# Mutations in a minibinder directed at a nuclear transport factor 2 family protein

Target, a nuclear transport factor 2 family protein from a Planococcus species: MAIMKTRDFFEQVNQAFLDNDTSFIKENVTEDVVWTMAGEGVIRGKTAFVEFMEKMGMGDDRDGTLTIDNIITEGPQTAVIGKMTGTMEGTMKTYLYCDIYLLDEQQNGKIKELTSFVTEMKE

Starting 74-residue binder: SRQERFERIIDIMREVLREHGGKLGMYEVLRLLNHISKVLARDGSGNPDRLDEADEELVRDAVREFIADKRARQ

In silico complex, binder last:
Amino acid sequence: MAIMKTRDFFEQVNQAFLDNDTSFIKENVTEDVVWTMAGEGVIRGKTAFVEFMEKMGMGDDRDGTLTIDNIITEGPQTAVIGKMTGTMEGTMKTYLYCDIYLLDEQQNGKIKELTSFVTEMKE
Amino acid sequence: SRQERFERIIDIMREVLREHGGKLGMYEVLRLLNHISKVLARDGSGNPDRLDEADEELVRDAVREFIADKRARQ
């Protein structure tokens, strides 16, 4: 009997990132969480994760849209796949994203690892 | 190191945001990082572990341009 998170949970995580809801993040990640931004870098620990959000993001991301197109779960890992849009260099662009969550069953399904992939879609 | 390079990019982004009073959502940060990586690959030194002074100016310019474009659309 594995801890399963629903689409609604991952919608809530996405909304927390849009709103910079650090309280939701604090409640739903482990103390030793690791956030890997693939090809870019790594943020380790809940304190650093929250601090990153506070330093960079306490803003309103209203430039575009964010959707979940598919969710694929294998054991304790869930891949959330979707698209986001936003303006870059004066042009609205579409990006494909994949966020891969590793949930910690011992901590009631808190996020232990997050790996984020983002790539611009060709027209 | 590659991680030190990343942390420097984040520091520069923070510096420019403070200077210009800008705010970014987390998905804007991810998109901007993606763009900065492309700019550095195209025009930068090519060093995967460090930013030289010209690289840092490329990063600052990309962030400044992003903030300016965002304000023009609000």

Binder helix 1 lies against target Met37, Glu40 to Val42, Phe52 and Met56. Helix 2 reaches a largely hydrophobic site that includes target Phe17, Leu18, Met84 and Val118, while helix 3 meets the target segment from Thr87 to Gly90.

All structures are computed, and each effect reflects a model's assessment of the interface, with nothing measured. Mutations are made in the binder, and each mutant is compared with the reference, the best design so far, initially the starting sequence.

## M13V/L24E/L30E/R73S

This mutant is predicted to be strongly deleterious. Helix 2 Leu30 rests on target Met37 and Val118, whereas Glu30 hydrogen-bonds to target Ser116 but lies near the like charge of Asp99. Binder position 24 loses its backbone hydrogen bond to target Met56, and the pose shifts. Placing an acid in this largely nonpolar site may contribute to the loss.

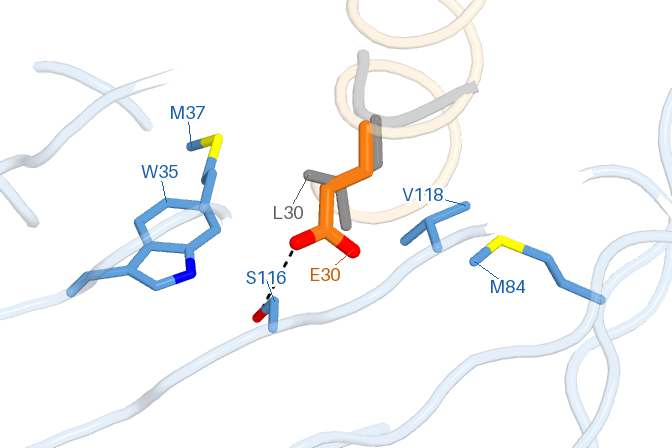
L30E near target Trp35, Met37, Ser116 and Val118, with the old side chain gray, the new one orange and target residues blue. Dashes in these pictures mark polar contacts in a single prediction; some don't hold up in repeat predictions, and the text doesn't count them.

## E28P/R31M/D69L/K70Q

These mutations are expected to reduce affinity greatly. Met31 still touches target Met84 and Tyr95 but cannot make the salt bridge that Arg31 forms with target Asp61. Binder positions 69 and 70 lose hydrogen bonds to the target backbone, and Pro28 could strain helix 2. Their separate effects are unknown.

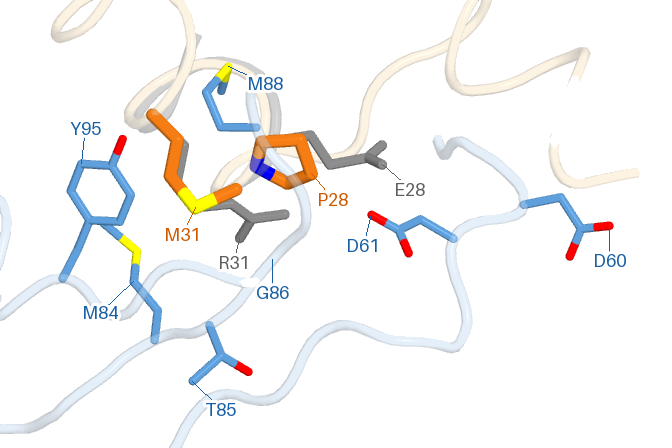
R31M and E28P beside target Asp61, Met84 and Tyr95.

## E28Y/S37W/F66R/R73Q

The combination is computed to be highly unfavorable. In helix 3, Arg66 trades hydrophobic contact with target Met88 for salt bridges to Asp61 and Asp63. Tyr28 removes a like-charge pairing with target Asp61, and Trp37 retains a hydrogen bond to target Glu40. Binder Met26 leaves target Met56, but the contacts offer no clear explanation for so large a loss.

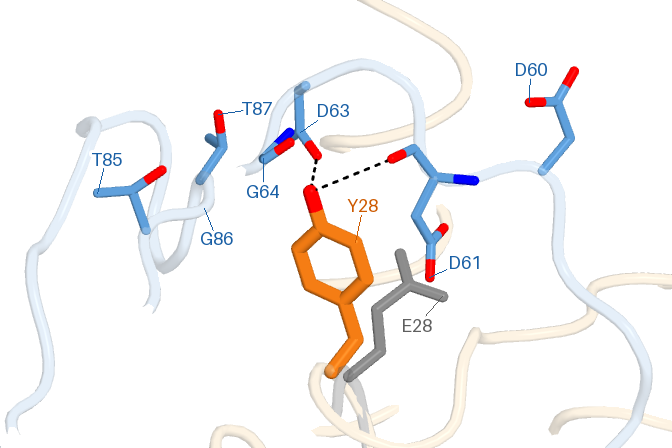
E28Y beside target Asp61, Asp63 and Thr87.

## M26K

M26K is predicted to stabilize the complex. In helix 2, Met26 contacts target Phe17, Phe52, Met53 and Met56. Lys26 keeps Phe17, adds Trp35 and forms a salt bridge with target Asp99. Lysine probably suits this site because its hydrocarbon stem lies against aromatic rings while its amine reaches the acid. The gain comes despite loss of the bridge between binder Arg31 and target Asp61, and this mutant becomes the reference.

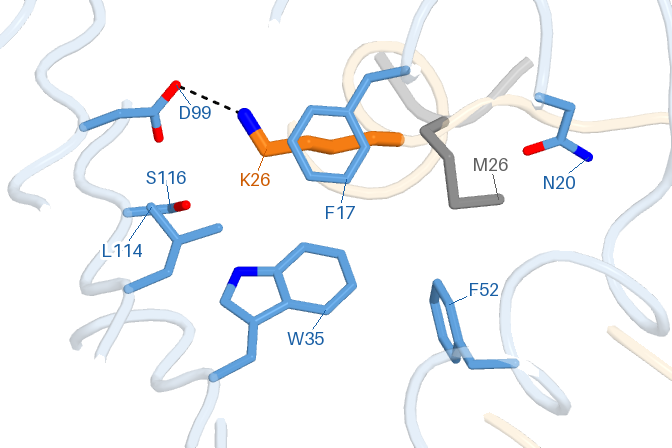
M26K among target Phe17, Trp35, Phe52 and Asp99.

## H20N

H20N is predicted to be neutral. Neither histidine nor asparagine at this helix 1 position makes a persistent target contact, which probably explains the tolerance. His20 is retained.

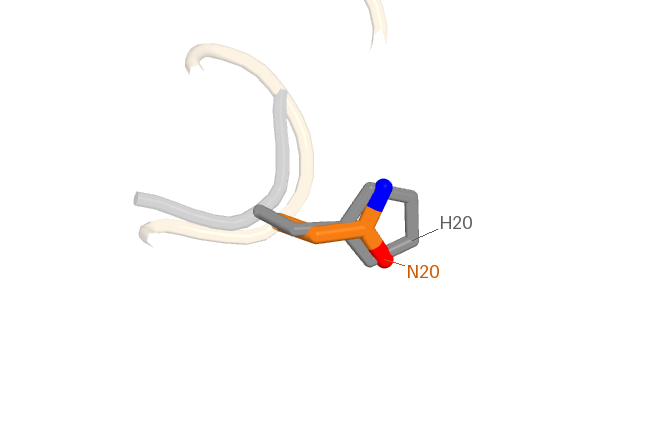
H20N, with no target residue near enough to be drawn.

## E65R

This charge reversal is expected to leave affinity about the same. Helix 3 Glu65 lies against the like-charged target Glu89, while Arg65 has no lasting contact. Removing the apparent repulsion brings no evident benefit, and the reference is unchanged.

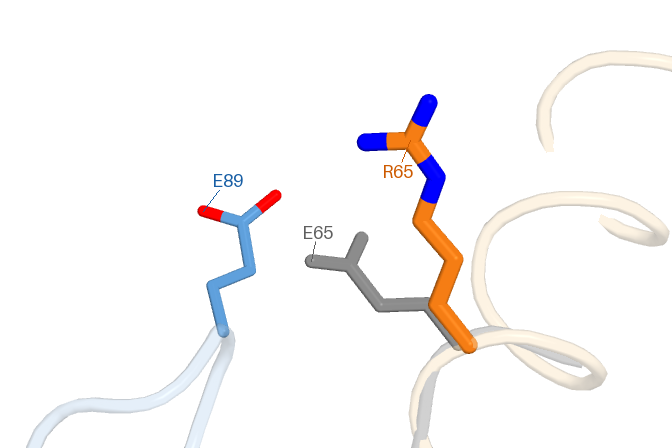
E65R near target Glu89.

## F6Y/M13L/K23N/E65T

Together these mutations are predicted to be very harmful. Tyr6 keeps the contacts of Phe6 with target Met37, Glu40 and Gly41, and Leu13 still meets target Met56. Asn23 moves a hydrogen bond from the backbone of target Met58 to that of Gly59, and Thr65 leaves target Glu89. These modest differences do not account for the outcome.

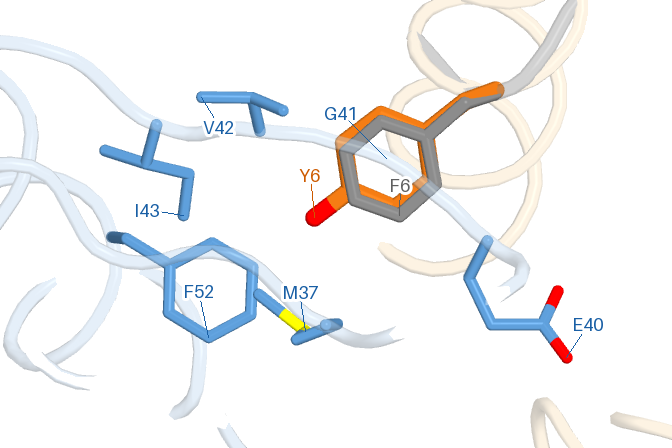
F6Y against target Met37, Glu40 and Gly41.

## I10V/R14F/G22A/E65R

This mutant is predicted to be beneficial. In helix 1, Arg14 contacts target Lys55 and Met56, and Phe14 extends that contact to Phe52. The ring plausibly suits this hydrophobic patch and removes a positive charge from beside Lys55. The smaller Val10 keeps target Phe52 but leaves Met56, and Ala22 makes no steady contact.

Arg65 now forms a salt bridge with target Glu89, although E65R alone is predicted to be neutral. The gain cannot be assigned to one mutation, and all four are carried into the new reference.

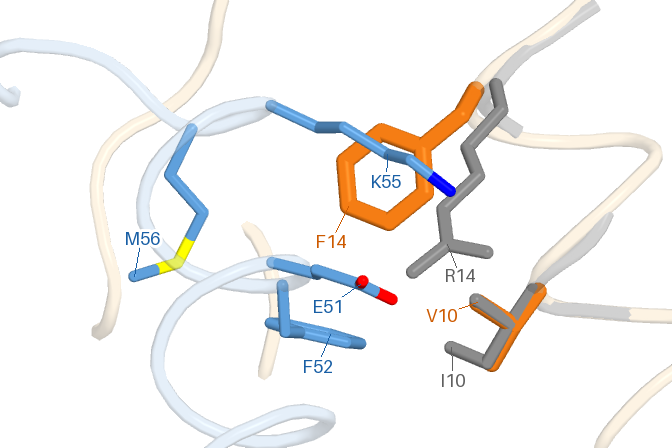
R14F and I10V beside target Phe52, Lys55 and Met56.

## D69Y

D69Y is predicted to be harmless. Helix 3 Asp69 hydrogen-bonds to the backbone of target Glu89 and Gly90, whereas Tyr69 simply lies against them. Either those bonds contribute little or the ring compensates for them. The reference keeps Asp69.

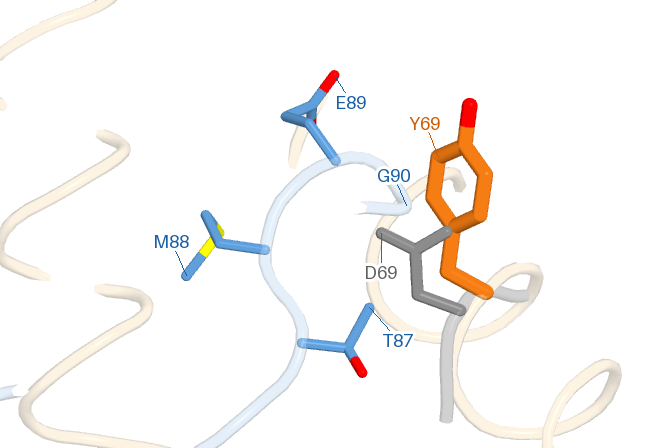
D69Y along target Thr87 to Gly90.

## Q3H/G25A/K26R/L33N

These mutations are predicted to destabilize the complex severely. The mutant has no reliable modelled pose, so its contacts cannot be read. Arg26 preserves the charge of Lys26, but its broader tip may fit poorly near target Trp35 and Asp99, and Ala25 may restrict the binder loop. Both explanations are conjectural.

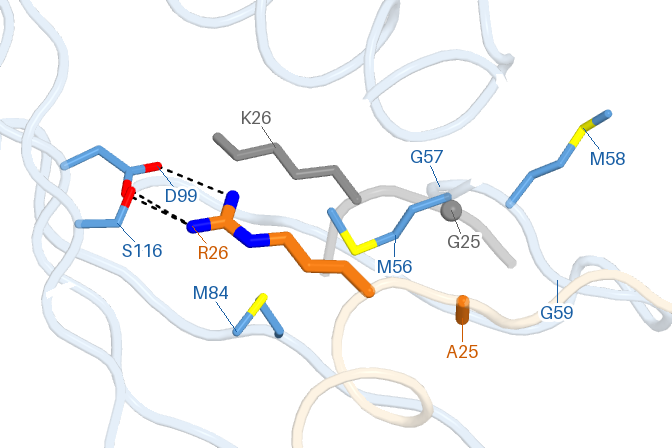
K26R and G25A with target Met56 to Gly59 and Asp99.

## R65M

A neutral effect is predicted for R65M. Met65 touches target Glu89 without the salt bridge made by Arg65. As with E65R, charge here appears to matter little, and Arg65 stays in the reference.

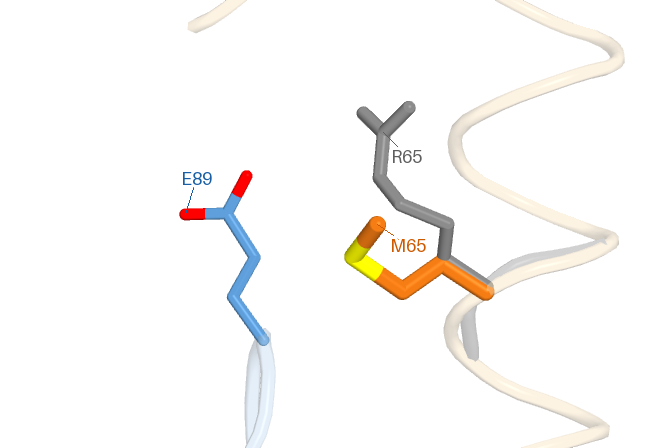
R65M beside target Glu89.

## L24Q/Y27K/L30M/H35R

A large reduction in affinity is expected for this mutant. Helix 2 Tyr27 hydrogen-bonds to target Asn14 and Asp99 and nestles among Leu18, Leu66, Met84 and Tyr97. Lys27 keeps only Met84 and bonds to the backbone of target Gly64. Met30 leaves target Met37, while Gln24 keeps its backbone bond and Arg35 gains a salt bridge to target Glu89. Loss of the tyrosine is a likely contributor, though it is not tested alone.

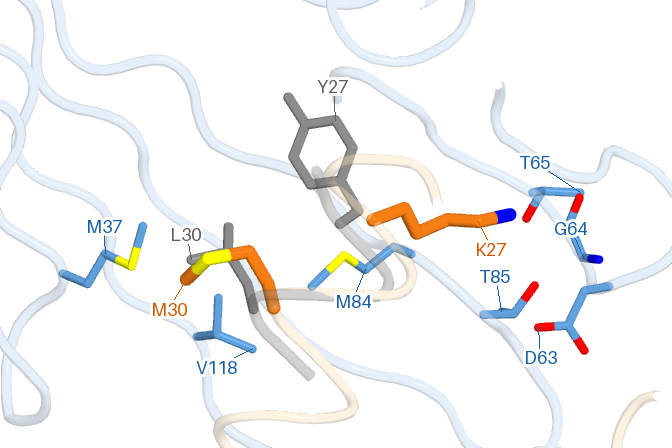
Y27K and L30M near target Met37, Gly64, Met84 and Val118.

## F6Q/K23V/L32T/R65F

This set is computed to be strongly unfavorable. Gln6 gives up the contacts of Phe6 with target Met37 and Gly41 and hydrogen-bonds to the backbone of target Gly39. Binder Gln3 and Val10 also lose their target partners, Val42 and Phe52, suggesting that helix 1 is displaced. Val23 loses target Gly57 and Phe65 loses target Glu89, so the cause may be shared.

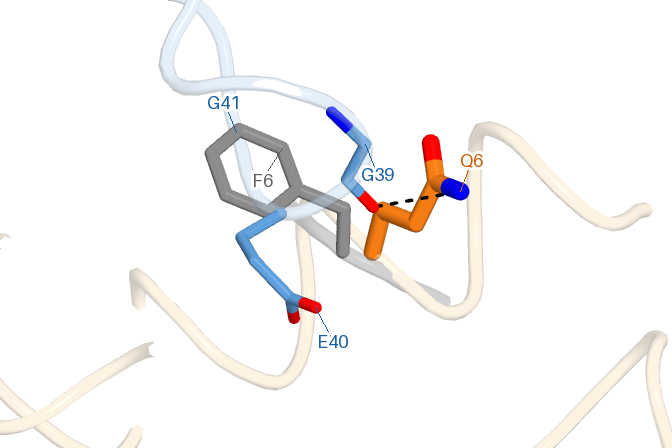
F6Q near target Gly39, Glu40 and Gly41, with the old binder superposed on the new pose.

## F14M/L32M/N34D/R65K

The mutant is predicted to be deleterious. Met14 keeps target Phe52 and Lys55 but loses Met56. In helix 2, Asn34 hydrogen-bonds to target Glu40, whereas Asp34 lacks that bond and lies near target Glu120, where repulsion is plausible. Met32 gains contact with target Met88 and Lys65 loses Glu89. No single mutation is isolated.

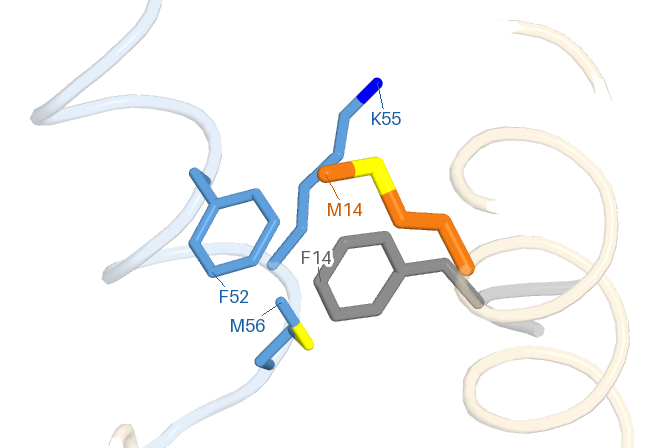
F14M against target Phe52, Lys55 and Met56.

## F6N

F6N alone is predicted to be highly deleterious. Like Gln6, Asn6 bonds to the backbone of target Gly39 and leaves Met37 and Gly41. Binder Gln3 and Val10 again detach from target Val42 and Phe52. The phenyl ring therefore appears to seat helix 1 on the target strands in a way these amides cannot.

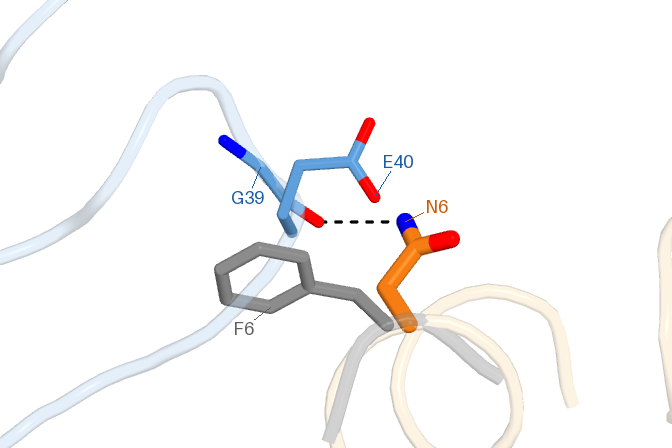
F6N near target Gly39 and Glu40, with the old binder overlaid on the new pose.

## E28K/H35N/D69L/R73N

This combination is expected to reduce affinity. Lys28 replaces a like-charge pairing with a salt bridge to target Asp60 but approaches target Arg62, while Asn73 loses the bridge that Arg73 makes to Asp60. Asn35 abandons target Met88 and Glu89, and Leu69 only grazes Glu89. These losses may outweigh the new charge pair.

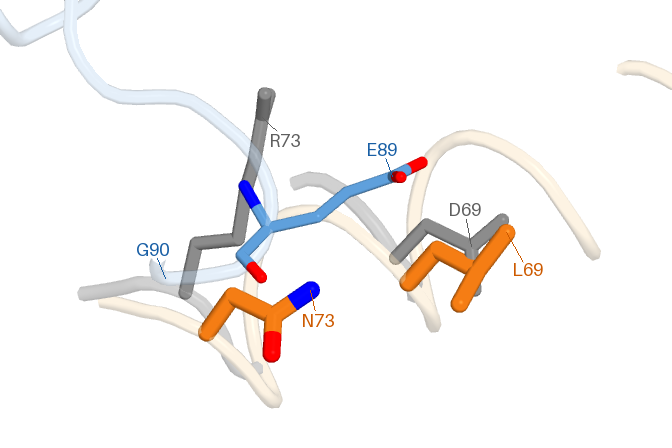
R73N and D69L near target Glu89 and Gly90, with the old binder superposed on the new pose.

## F66Q

Little change in affinity is expected from F66Q. Gln66 preserves the contact of Phe66 with target Met88 and adds a hydrogen bond to the backbone of target Thr87. A ring thus seems dispensable at this helix 3 position, although the reference keeps Phe66.

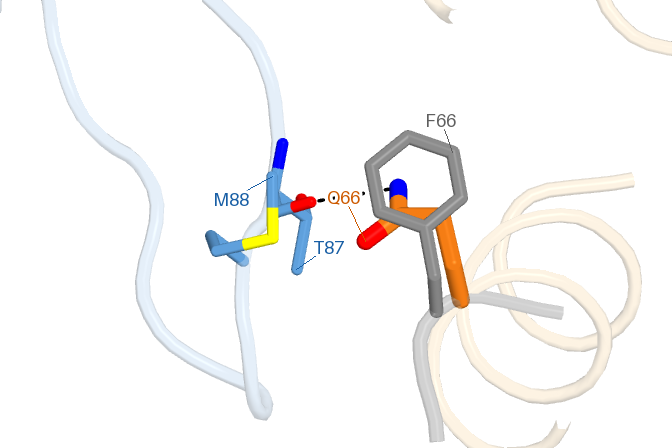
F66Q beside target Thr87 and Met88.

## Q3F/G25Y/H35F/K70V

These mutations are predicted to destabilize the complex greatly. Loop residue Gly25 only brushes the target, whereas Tyr25 reaches target Leu18, Arg62, Gly64 and Met84. The pose shifts, and binder Tyr27 loses target Asn14 and Leu18, suggesting that the added ring competes for its site. Phe3 also loses the hydrogen bond to target Val42, and Phe35 leaves target Met88 and Glu89.

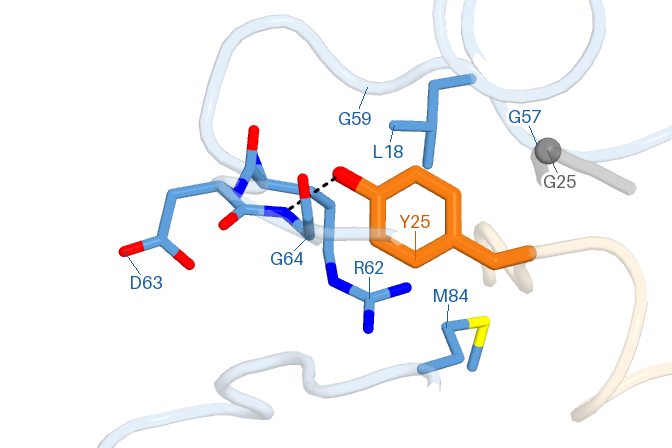
G25Y among target Leu18, Arg62, Gly64 and Met84.

## Final design and features of the interface

The best design is I10V/R14F/G22A/M26K/E65R. It is computed to be far more favorable than the starting binder, and its interface is modelled with confidence.

Final sequence: SRQERFERIVDIMFEVLREHGAKLGKYEVLRLLNHISKVLARDGSGNPDRLDEADEELVRDAVRRFIADKRARQ

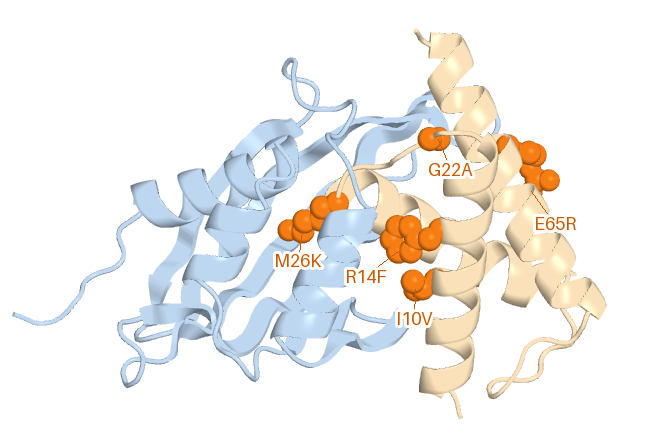
The final complex, with the target pale blue, the binder pale orange and side chains that differ from the start as orange spheres.

The predictions favor lysine at binder position 26, where it passes target Phe17 and Trp35 to pair with Asp99, and phenylalanine at position 6, over target Met37, Glu40 and Gly41. Single mutations support both choices. Evidence from combined mutations also favors Tyr27, which offers a ring and a hydroxyl to a partly polar pocket, Leu30 against target Met37, and Phe14 with Val10 on the patch around target Phe52.

Binder positions 20, 65, 66 and 69 each tolerate a single mutation, with no predicted gain. The clearest thing to avoid is a small polar residue at position 6. Less certainly, the predictions disfavor acids at positions 30 and 34 near the target's own acids, lysine at 27, and bulk in place of Gly25. Even conservative changes such as F6Y and K26R occur in strongly unfavorable mutants and should not be assumed harmless.